Substitutions in an antibody against a fungal SBDS domain

Our target is the ribosome maturation protein SDO1/SBDS C-terminal domain-containing protein from Agaricomycetes.

Target sequence: MRVRVTMPVNDGKRLREQIVEGAEKVEGDEMGQEEWEVVMLIDPGQFRVMNELLQKECKGKGRIETMSFAATASS

Starting antibody Fv, numbered sequentially along each chain: VH: EVQLVQSGAEVKKPGASVKVSCEASGYTIADHVTNWVRQATGQGPEWMGWMDLEYGYTGYAQKFQGRVTLTGDTSISTAYMELSSLRSEDTAVYYCARQFLDTTLNVRIILDLWGRGTLVTVSS VL: DIVMTQSPSILSASVGDRVTITCRASQTIKTYLAWYQQKPAEAPKLLIYKASTLQSGVPSRFSGSGSGTEFTLTISSLQPDDFGIYYCQQGFSALLNFGQGTKVEIK

The predicted pose of the binder on its target:
Amino acid sequence: MRVRVTMPVNDGKRLREQIVEGAEKVEGDEMGQEEWEVVMLIDPGQFRVMNELLQKECKGKGRIETMSFAATASS
Amino acid sequence: EVQLVQSGAEVKKPGASVKVSCEASGYTIADHVTNWVRQATGQGPEWMGWMDLEYGYTGYAQKFQGRVTLTGDTSISTAYMELSSLRSEDTAVYYCARQFLDTTLNVRIILDLWGRGTLVTVSS
Amino acid sequence: DIVMTQSPSILSASVGDRVTITCRASQTIKTYLAWYQQKPAEAPKLLIYKASTLQSGVPSRFSGSGSGTEFTLTISSLQPDDFGIYYCQQGFSALLNFGQGTKVEIK
């Protein structure tokens, strides 16, 4: 699955190596003035683990978004 | 006890479809990614696809794209695999398996819990 | 697709022997390699993940090593319960690939 991860730049500097290690492929990696943005191909387990990591390590300021997916009803 | 309980063996004719169920017991299926793997007699396992029932994400092996559909019902903690346009080559044991989740992002894809398998026999 | 090739295809050994199974990947998978054991009429069982980490409940006579493209599974002293088929699996790519298997049988 293709995802976009964004977080404050200082958190990005600290977490970048760990985040990109979770990816099969990195398609974009931009360390801006205020935010780090990375676009990656990941497996679905990594999506869940990254979402939890962002909550724990970024004080709620990190985001992970799917860029292309087929939604299936879960309930 | 944590386990995956699969539906029983099936015998199908070429061109039919089969739907195999996989019920999670002792854990909530929506909390994990479920994979489907098949194994023909005397062969190694062959990955078919994965599904995340909570977020509705699926991924399919290219070989099965267009013939396999992964679905689920979180209210009964059950995943389903449906394979259409069956051929004799599809005769195999079909497994569901849970992907292990590790908070350190350094384990990737491993299958830590497997169902007992469902034999699907396709014969004329 | 990452082709996983195991050797030997069949390994005949006696109880108490040290046995080694090799798995080669067609491209680097870093350390994202798992080993499974499958006994007759059973589902595969996870033994080792991340190349060298033992799954809970797996006897310490099992060990794994390797990185990149070459990996090994070692059983230090083969027991009667260890006969069966062993599979390696790459977890680096979301398109999971398994080896063809190594059958460990009584000599």
């Amino acid at each position: 699955m293709r995802v976009r991860v964004t977080m404050p730049v200082n958190d990005g500097k600290r977490l970048r190596e760990q985040i990109v290690e979770g990816a099969e492929k990195v398609e974009g990696d931009e360390m801006g003035q205020e935010e780090w943005e990375v676009v990656m191909l990941i497996d679905p387990g990594q999506f869940r683990v990254m979402n939890e990591l962002l909550q724990k390590e970024c004080k709620g300021k990190g985001r992970i978004e799917t860029m292309s997916f087929a939604a299936t009803a879960s309930s | 006890e944590v386990q995956l309980v699969q539906s029983g063996a099936e015998v199908k004719k070429p061109g039919a479809s089969v739907k195999v169920s996989c019920e999670a017991s002792g854990y909530t299926i929506a909390d994990h990614v479920t994979n489907w793997v098949r194994q023909a007699t005397g062969q190694g396992p062959e990955w078919m696809g994965w599904m995340d029932l909570e977020y509705g994400y699926t991924g399919y092996a290219q070989k099965f794209q267009g013939r396999v559909t992964l679905t689920g019902d979180t209210s009964i903690s059950t995943a389903y695999m449906e394979l259409s346009s069956l051929r004799s080559e599809d005769t195999a044991v079909y497994y569901c398996a849970r992907q292990f989740l590790d908070t350190t992002l350094n384990v990737r894809i491993i299958l830590d819990l497997w169902g007992r398998g469902t034999l699907v026999t396709v014969s004329s | 697709d990452i082709v996983m090739t195991q050797s030997p295809s069949i390994l005949s050994a006696s109880v108490g022997d040290r046995v080694t199974i090799t798995c080669r990947a067609s491209q680097t998978i870093k350390t994202y390699l798992a080993w499974y054991q499958q006994k007759p009429a059973e589902a595969p069982k996870l033994l080792i993940y991340k190349a060298s980490t033992l799954q809970s409940g797996v006897p310490s006579r099992f060990s794994g090593s390797g990185s990149g493209t070459e990996f090994t599974l070692t059983i230090s002293s083969l027991q009667p319960d260890d006969f069966g088929i062993y599979y390696c699996q790459q977890g680096f790519s979301a398109l999971l690939n398994f080896g063809q298997g190594t059958k460990v049988e009584i000599k």

Every structure and binding outcome here is a computer prediction, not a measurement.

We begin with light-chain K30S/Y32M, in CDR-L1. K30 grazes target E21, and Y32 hydrogen-bonds to it. For this binder, the pair is predicted to hinder binding, so we keep the starting design. The mutant cannot be placed reliably, but methionine has no hydroxyl for that bond, and serine removes a positive charge near the glutamate.

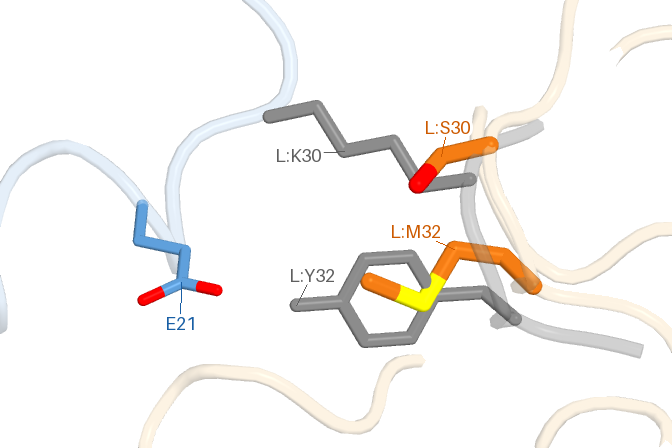
Light-chain K30S/Y32M near target E21, with old side chains gray, new ones orange and target residues blue. These views use one predicted model apiece and draw its polar contacts as dashes; the discussion ignores those that don't recur across predictions.

Next is heavy-chain V33M/T103F. V33 rests against target P44, while T103 brushes target Q18 and V49. When binding is modelled, the pair hurts it. The new contacts are uncertain, though either larger side chain might crowd the interface.

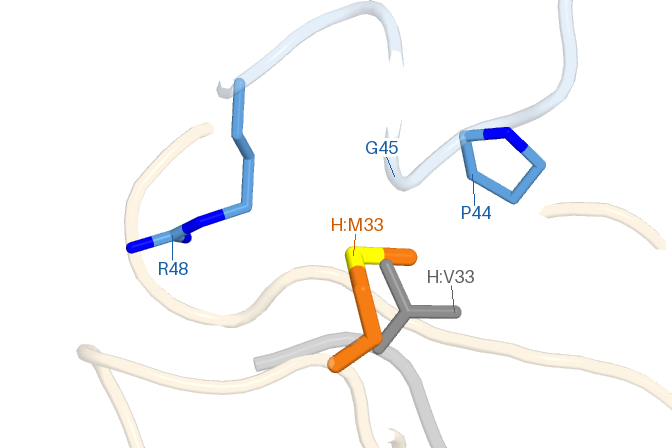
Heavy-chain V33M beside target P44, G45 and R48.

Now take heavy-chain V33I/G56D with light-chain F92M. V33 lies on target P44, G56 has no lasting contact, and F92 skims target E24. This variant is predicted to bind about as well, and we do not carry it forward. Its pose is unresolved, but isoleucine keeps valine's branched, nonpolar character, which may suit the proline.

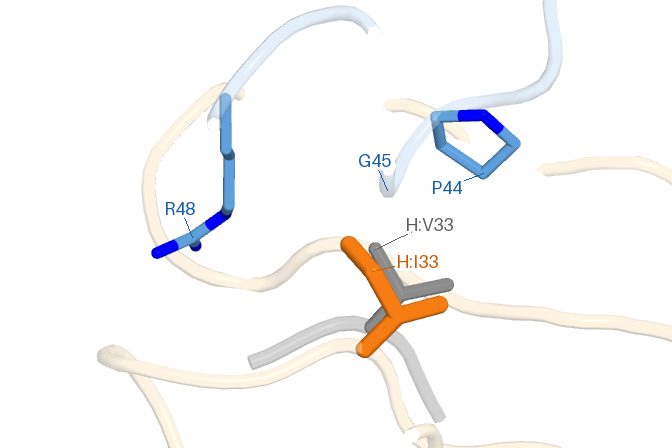
Heavy-chain V33I with target P44, G45 and R48.

Heavy-chain Y55V comes with light-chain S93T. Y55 leans on target F47 and R48, whereas S93 only just reaches target E24. The substitutions compromise predicted affinity. We have no dependable structure, but valine plausibly covers less of that helix than an aromatic ring does.

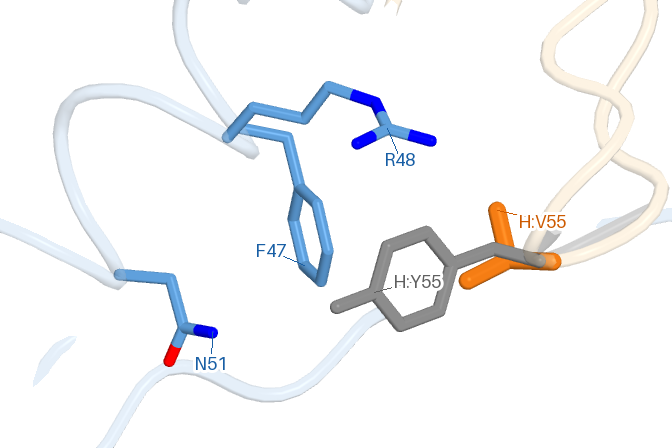
Heavy-chain Y55V, laid onto the earlier pose, with target F47, R48 and N51.

Consider heavy-chain D52F/T104D with light-chain A94P. D52 forms a salt bridge with target R48, T104 grazes target Q18, and the A94 backbone hydrogen-bonds to target E24. For this binder, the combination hinders binding in the model. No clear pose emerges; phenylalanine gives up the charge and proline lacks a backbone NH, and either could matter.

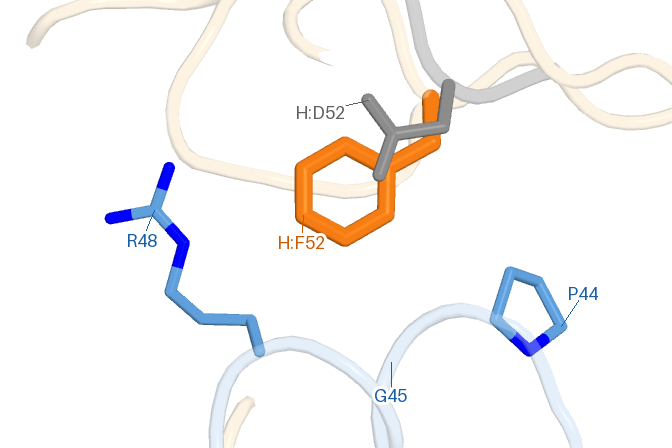
Heavy-chain D52F near target P44, G45 and R48.

Heavy-chain D52E/Q99Y with light-chain Y32F alters the salt bridge to target R48 and the hydrogen bonds to target D43 and E21, respectively. Evaluated computationally, this hurts binding. The geometry is uncertain, but changing the reach or chemistry of several polar contacts at once may be too much.

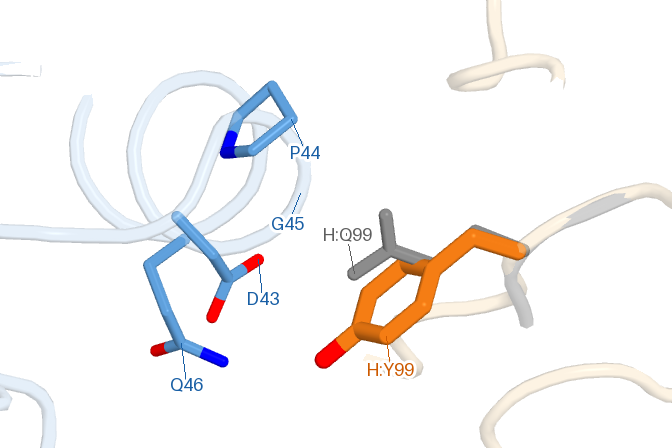
Heavy-chain Q99Y, overlaid on the earlier pose, with target D43, P44, G45 and Q46.

In heavy-chain D52Q/Y55L with light-chain S93D, we replace the aspartate paired with target R48, the ring against target F47 and R48, and the serine near target E24. The variant is expected to bind worse. Without a trustworthy pose, we can only suspect the lost ring, the lost charge, or repulsion between the new aspartate and target E24.

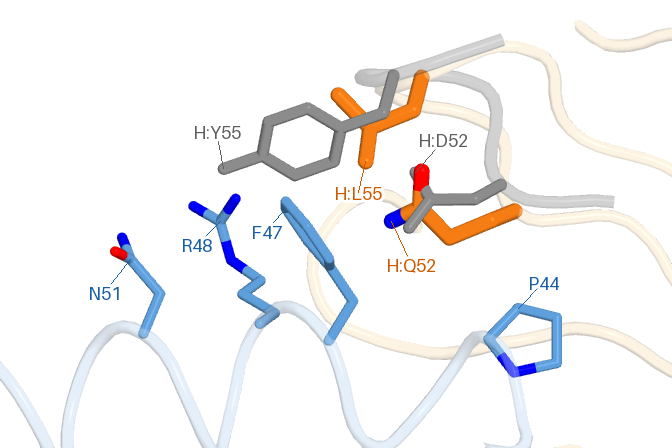
Heavy-chain D52Q/Y55L with target P44, F47, R48 and N51.

Heavy-chain D52Q/L101H comes with light-chain S93K. D52 pairs with target R48, L101 sits against target G45 and R48, and S93 brushes target E24. This mutant compromises computed affinity. Its placement is unclear, though both heavy-chain substitutions could disturb the arginine's surroundings.

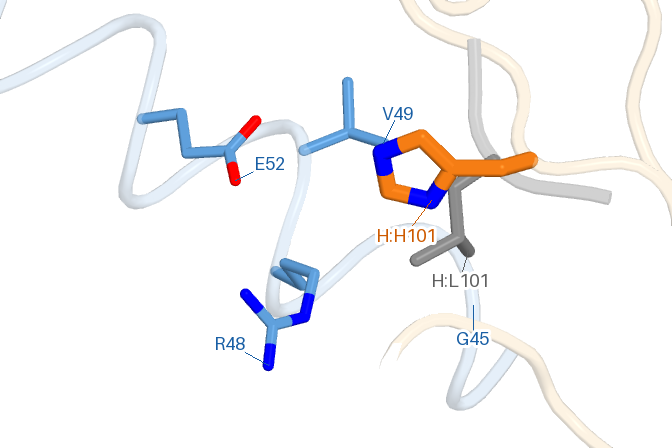
Heavy-chain L101H beside target G45, R48, V49 and E52.

Now we try heavy-chain D52Y/I109G, replacing that same salt bridge and a CDR-H3 isoleucine pressed against target D43. For this binder, the pair is predicted to help binding, and it becomes the best design so far. Y52 settles on target P44, and the G109 backbone hydrogen-bonds to target D43. Heavy-chain D31 gains a salt bridge to target R48, which loses its contacts with heavy-chain A30, Y55 and L101, and heavy-chain W50 reaches target M1. Glycine may let the backbone approach the aspartate while D31 takes over the charge pairing, but we cannot divide the credit.

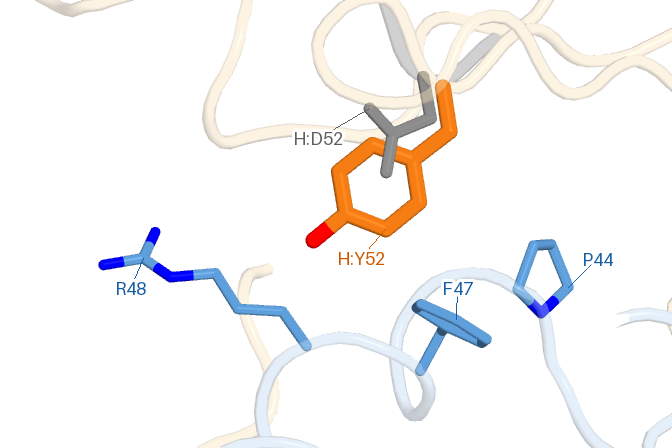
Heavy-chain D52Y with target P44, F47 and R48.

On that background comes heavy-chain G109N with light-chain F92V. G109 bonds to target D43 through its backbone, and F92 now lies against target E24. In the modelled evaluation, this hurts binding. The pose is in doubt, but asparagine might obstruct the close backbone approach, and valine offers less surface.

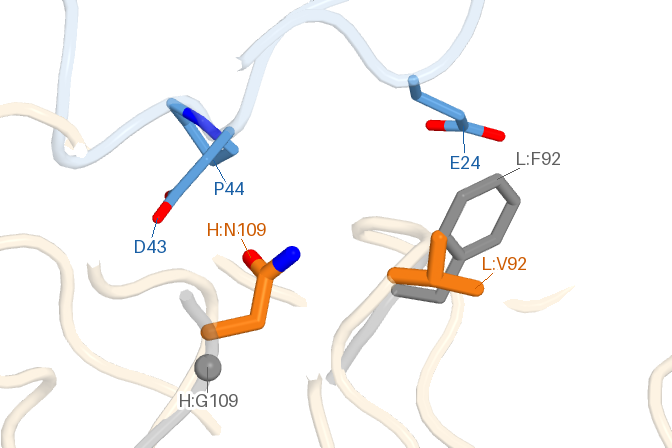
Heavy-chain G109N and light-chain F92V with target E24, D43 and P44.

Next, heavy-chain W50L/V107I joins light-chain Y32T. W50 covers target M1 and P44, while V107 and Y32 make glancing contact with target Q46 and E21, respectively. The variant is predicted to bind worse. No firm structure results, though leucine would probably struggle to span what the tryptophan does.

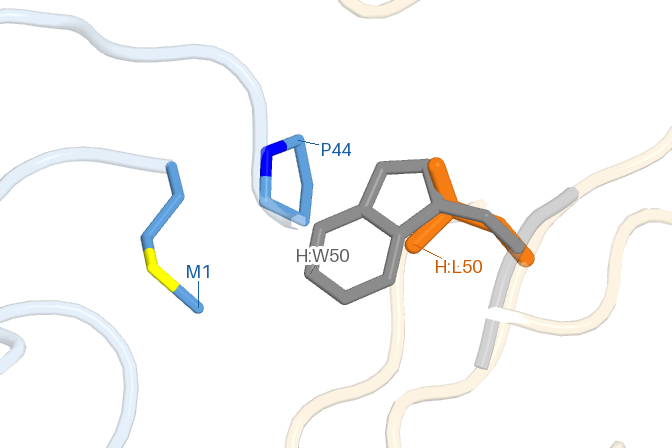
Heavy-chain W50L near target M1 and P44.

Heavy-chain T103D with light-chain F92S replaces a threonine skimming target V49 and the ring on target E24. This compromises expected affinity. The contacts cannot be read reliably; losing the ring may cost packing, and aspartate may be unwelcome beside a valine.

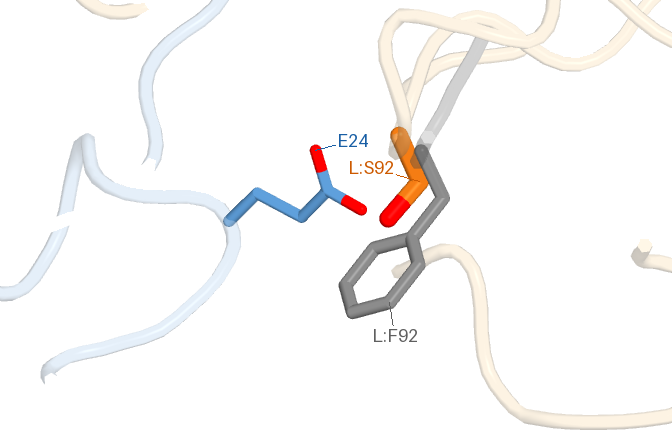
Light-chain F92S beside target E24.

Take heavy-chain Y57L/Q99H with light-chain A94N. Y57 contacts target M1, F47 and T66, Q99 hydrogen-bonds to target D43, and A94 loosely borders target M1, E24 and I42 through P44. For this binder, the set helps predicted binding, giving a new best design so far. L57 retains only target T66, H99 keeps the bond to target D43, and N94 hydrogen-bonds to the target I42 backbone. Heavy-chain R108 now hydrogen-bonds to target Q46, while heavy-chain Y52 leaves target P44. The added polar contacts may explain the gain, although no substitution is tested alone.

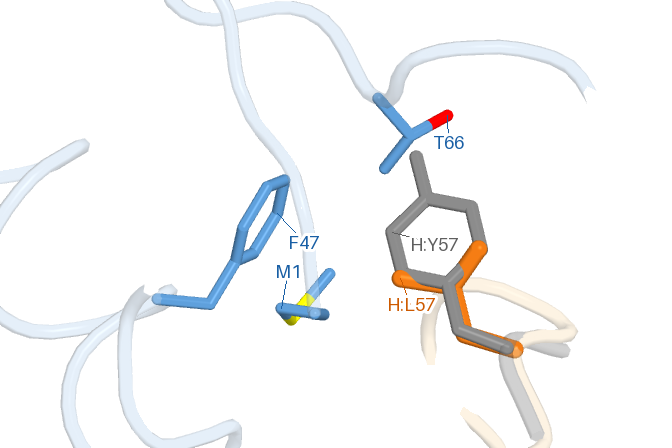
Heavy-chain Y57L with target M1, F47 and T66.

From there we make heavy-chain Y52F/G109R with light-chain N94Y. Y52 now lies along target R48 and hydrogen-bonds to it, G109 bonds to target D43, and N94 to the target I42 backbone. When modelled, this hurts binding severely. The pose shifts: F52 meets target F47, R109 forms salt bridges with target E24 and D43, and Y94 hardly reaches target E24. Heavy-chain W50 loses target M1, heavy-chain R108 its bond to target Q46, and light-chain F92 its hold on target E24. New salt bridges apparently cannot repay the disrupted fit.

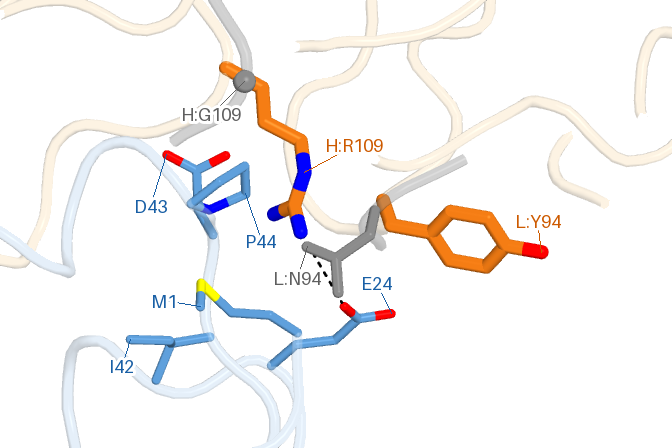
Heavy-chain G109R and light-chain N94Y with target M1, E24, I42, D43 and P44.

Now consider heavy-chain L57Y/R108P. L57 touches target T66, while R108 lies against target E24 and D43 and hydrogen-bonds to target Q46 and the target G22 backbone. The variant is predicted to bind far worse. Y57 recovers target M1 and F47, and light-chain K30 bonds to the target E21 backbone, but P108 merely rests against target D43 and Q46. Proline cannot donate hydrogen bonds and stiffens the loop, so it is the likelier cause.

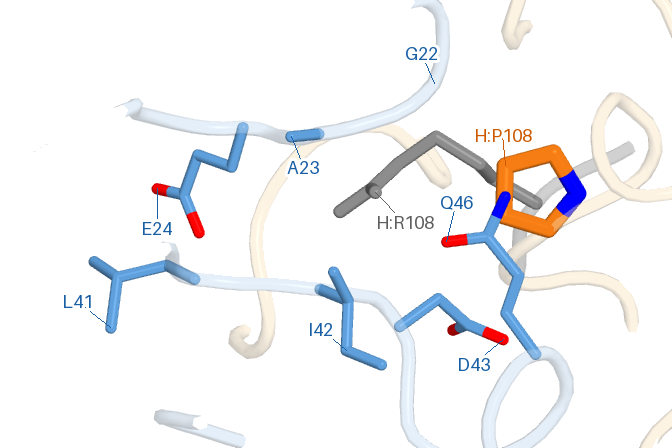
Heavy-chain R108P with target G22, A23, E24, L41, I42, D43 and Q46.

Heavy-chain D31N/L57F replaces a salt bridge to target R48 and the leucine on target T66. The pair spares predicted affinity, and the best design so far stands. N31 only grazes target R48, while F57 reaches target M1, F47 and T66. Broader packing may offset the lost charge, or neither may matter much.

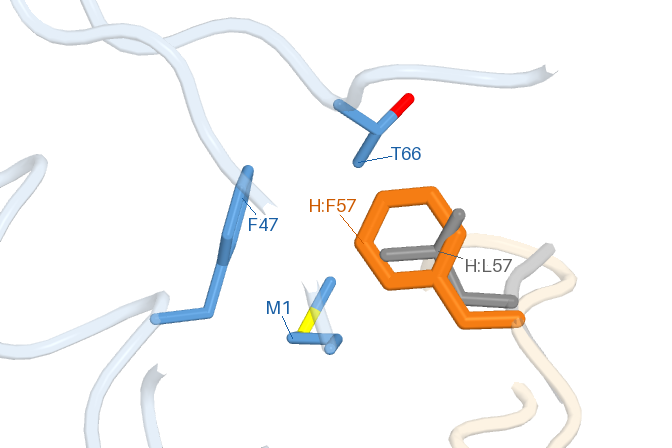
Heavy-chain L57F with target M1, F47 and T66.

Then we have heavy-chain N106L/V107L, in CDR-H3. N106 has no stable contact, and V107 brushes target Q46. For this binder, the pair helps binding in the model, and we keep it. L106 lies against target E21, and the L107 backbone hydrogen-bonds to target Q46. Leucine may cover the glutamate's nonpolar stem, and the pair may seat the loop better.

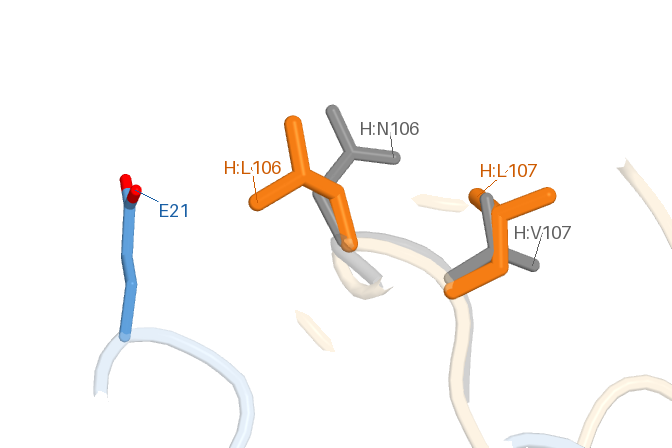
Heavy-chain N106L/V107L near target E21.

That mutant is our overall best, carrying heavy-chain D52Y/Y57L/Q99H/N106L/V107L/I109G and light-chain A94N. It is predicted to bind far better than the start, with moderate confidence in the modelled interface.

Final sequence: VH: EVQLVQSGAEVKKPGASVKVSCEASGYTIADHVTNWVRQATGQGPEWMGWMYLEYGLTGYAQKFQGRVTLTGDTSISTAYMELSSLRSEDTAVYYCARHFLDTTLLLRGILDLWGRGTLVTVSS VL: DIVMTQSPSILSASVGDRVTITCRASQTIKTYLAWYQQKPAEAPKLLIYKASTLQSGVPSRFSGSGSGTEFTLTISSLQPDDFGIYYCQQGFSNLLNFGQGTKVEIK

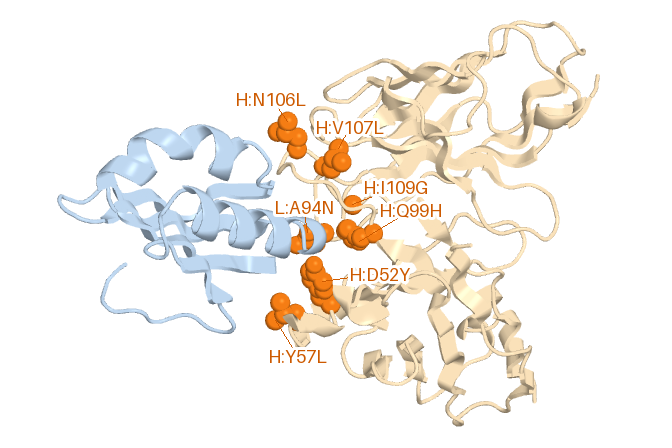
The final complex, with the target pale blue, the binder pale orange and the substituted side chains as orange spheres.

So what does this target want? The predictions favor polar partners around target R48, here the acidic heavy-chain D31 and E54 and the hydroxyl-bearing Y52. They favor nonpolar cover for target M1, P44 and F47, from heavy-chain V33, W50 and Y55, and leucines at heavy-chain 105 to 107 along target V49, M50, E21 and Q46. Heavy-chain 57 appears to accept leucine or a ring.

Around target G22, E24, I42, D43 and Q46, they favor well-placed hydrogen bonds from heavy-chain H99, R108 and the G109 backbone and from light-chain N94, with light-chain F92 supplying packing. They argue against proline at heavy-chain 108, bulk at heavy-chain 109, and shrinking heavy-chain W50 or Y55 or light-chain F92 to a small or aliphatic residue. Because the substitutions always come in groups, each of these preferences remains an inference.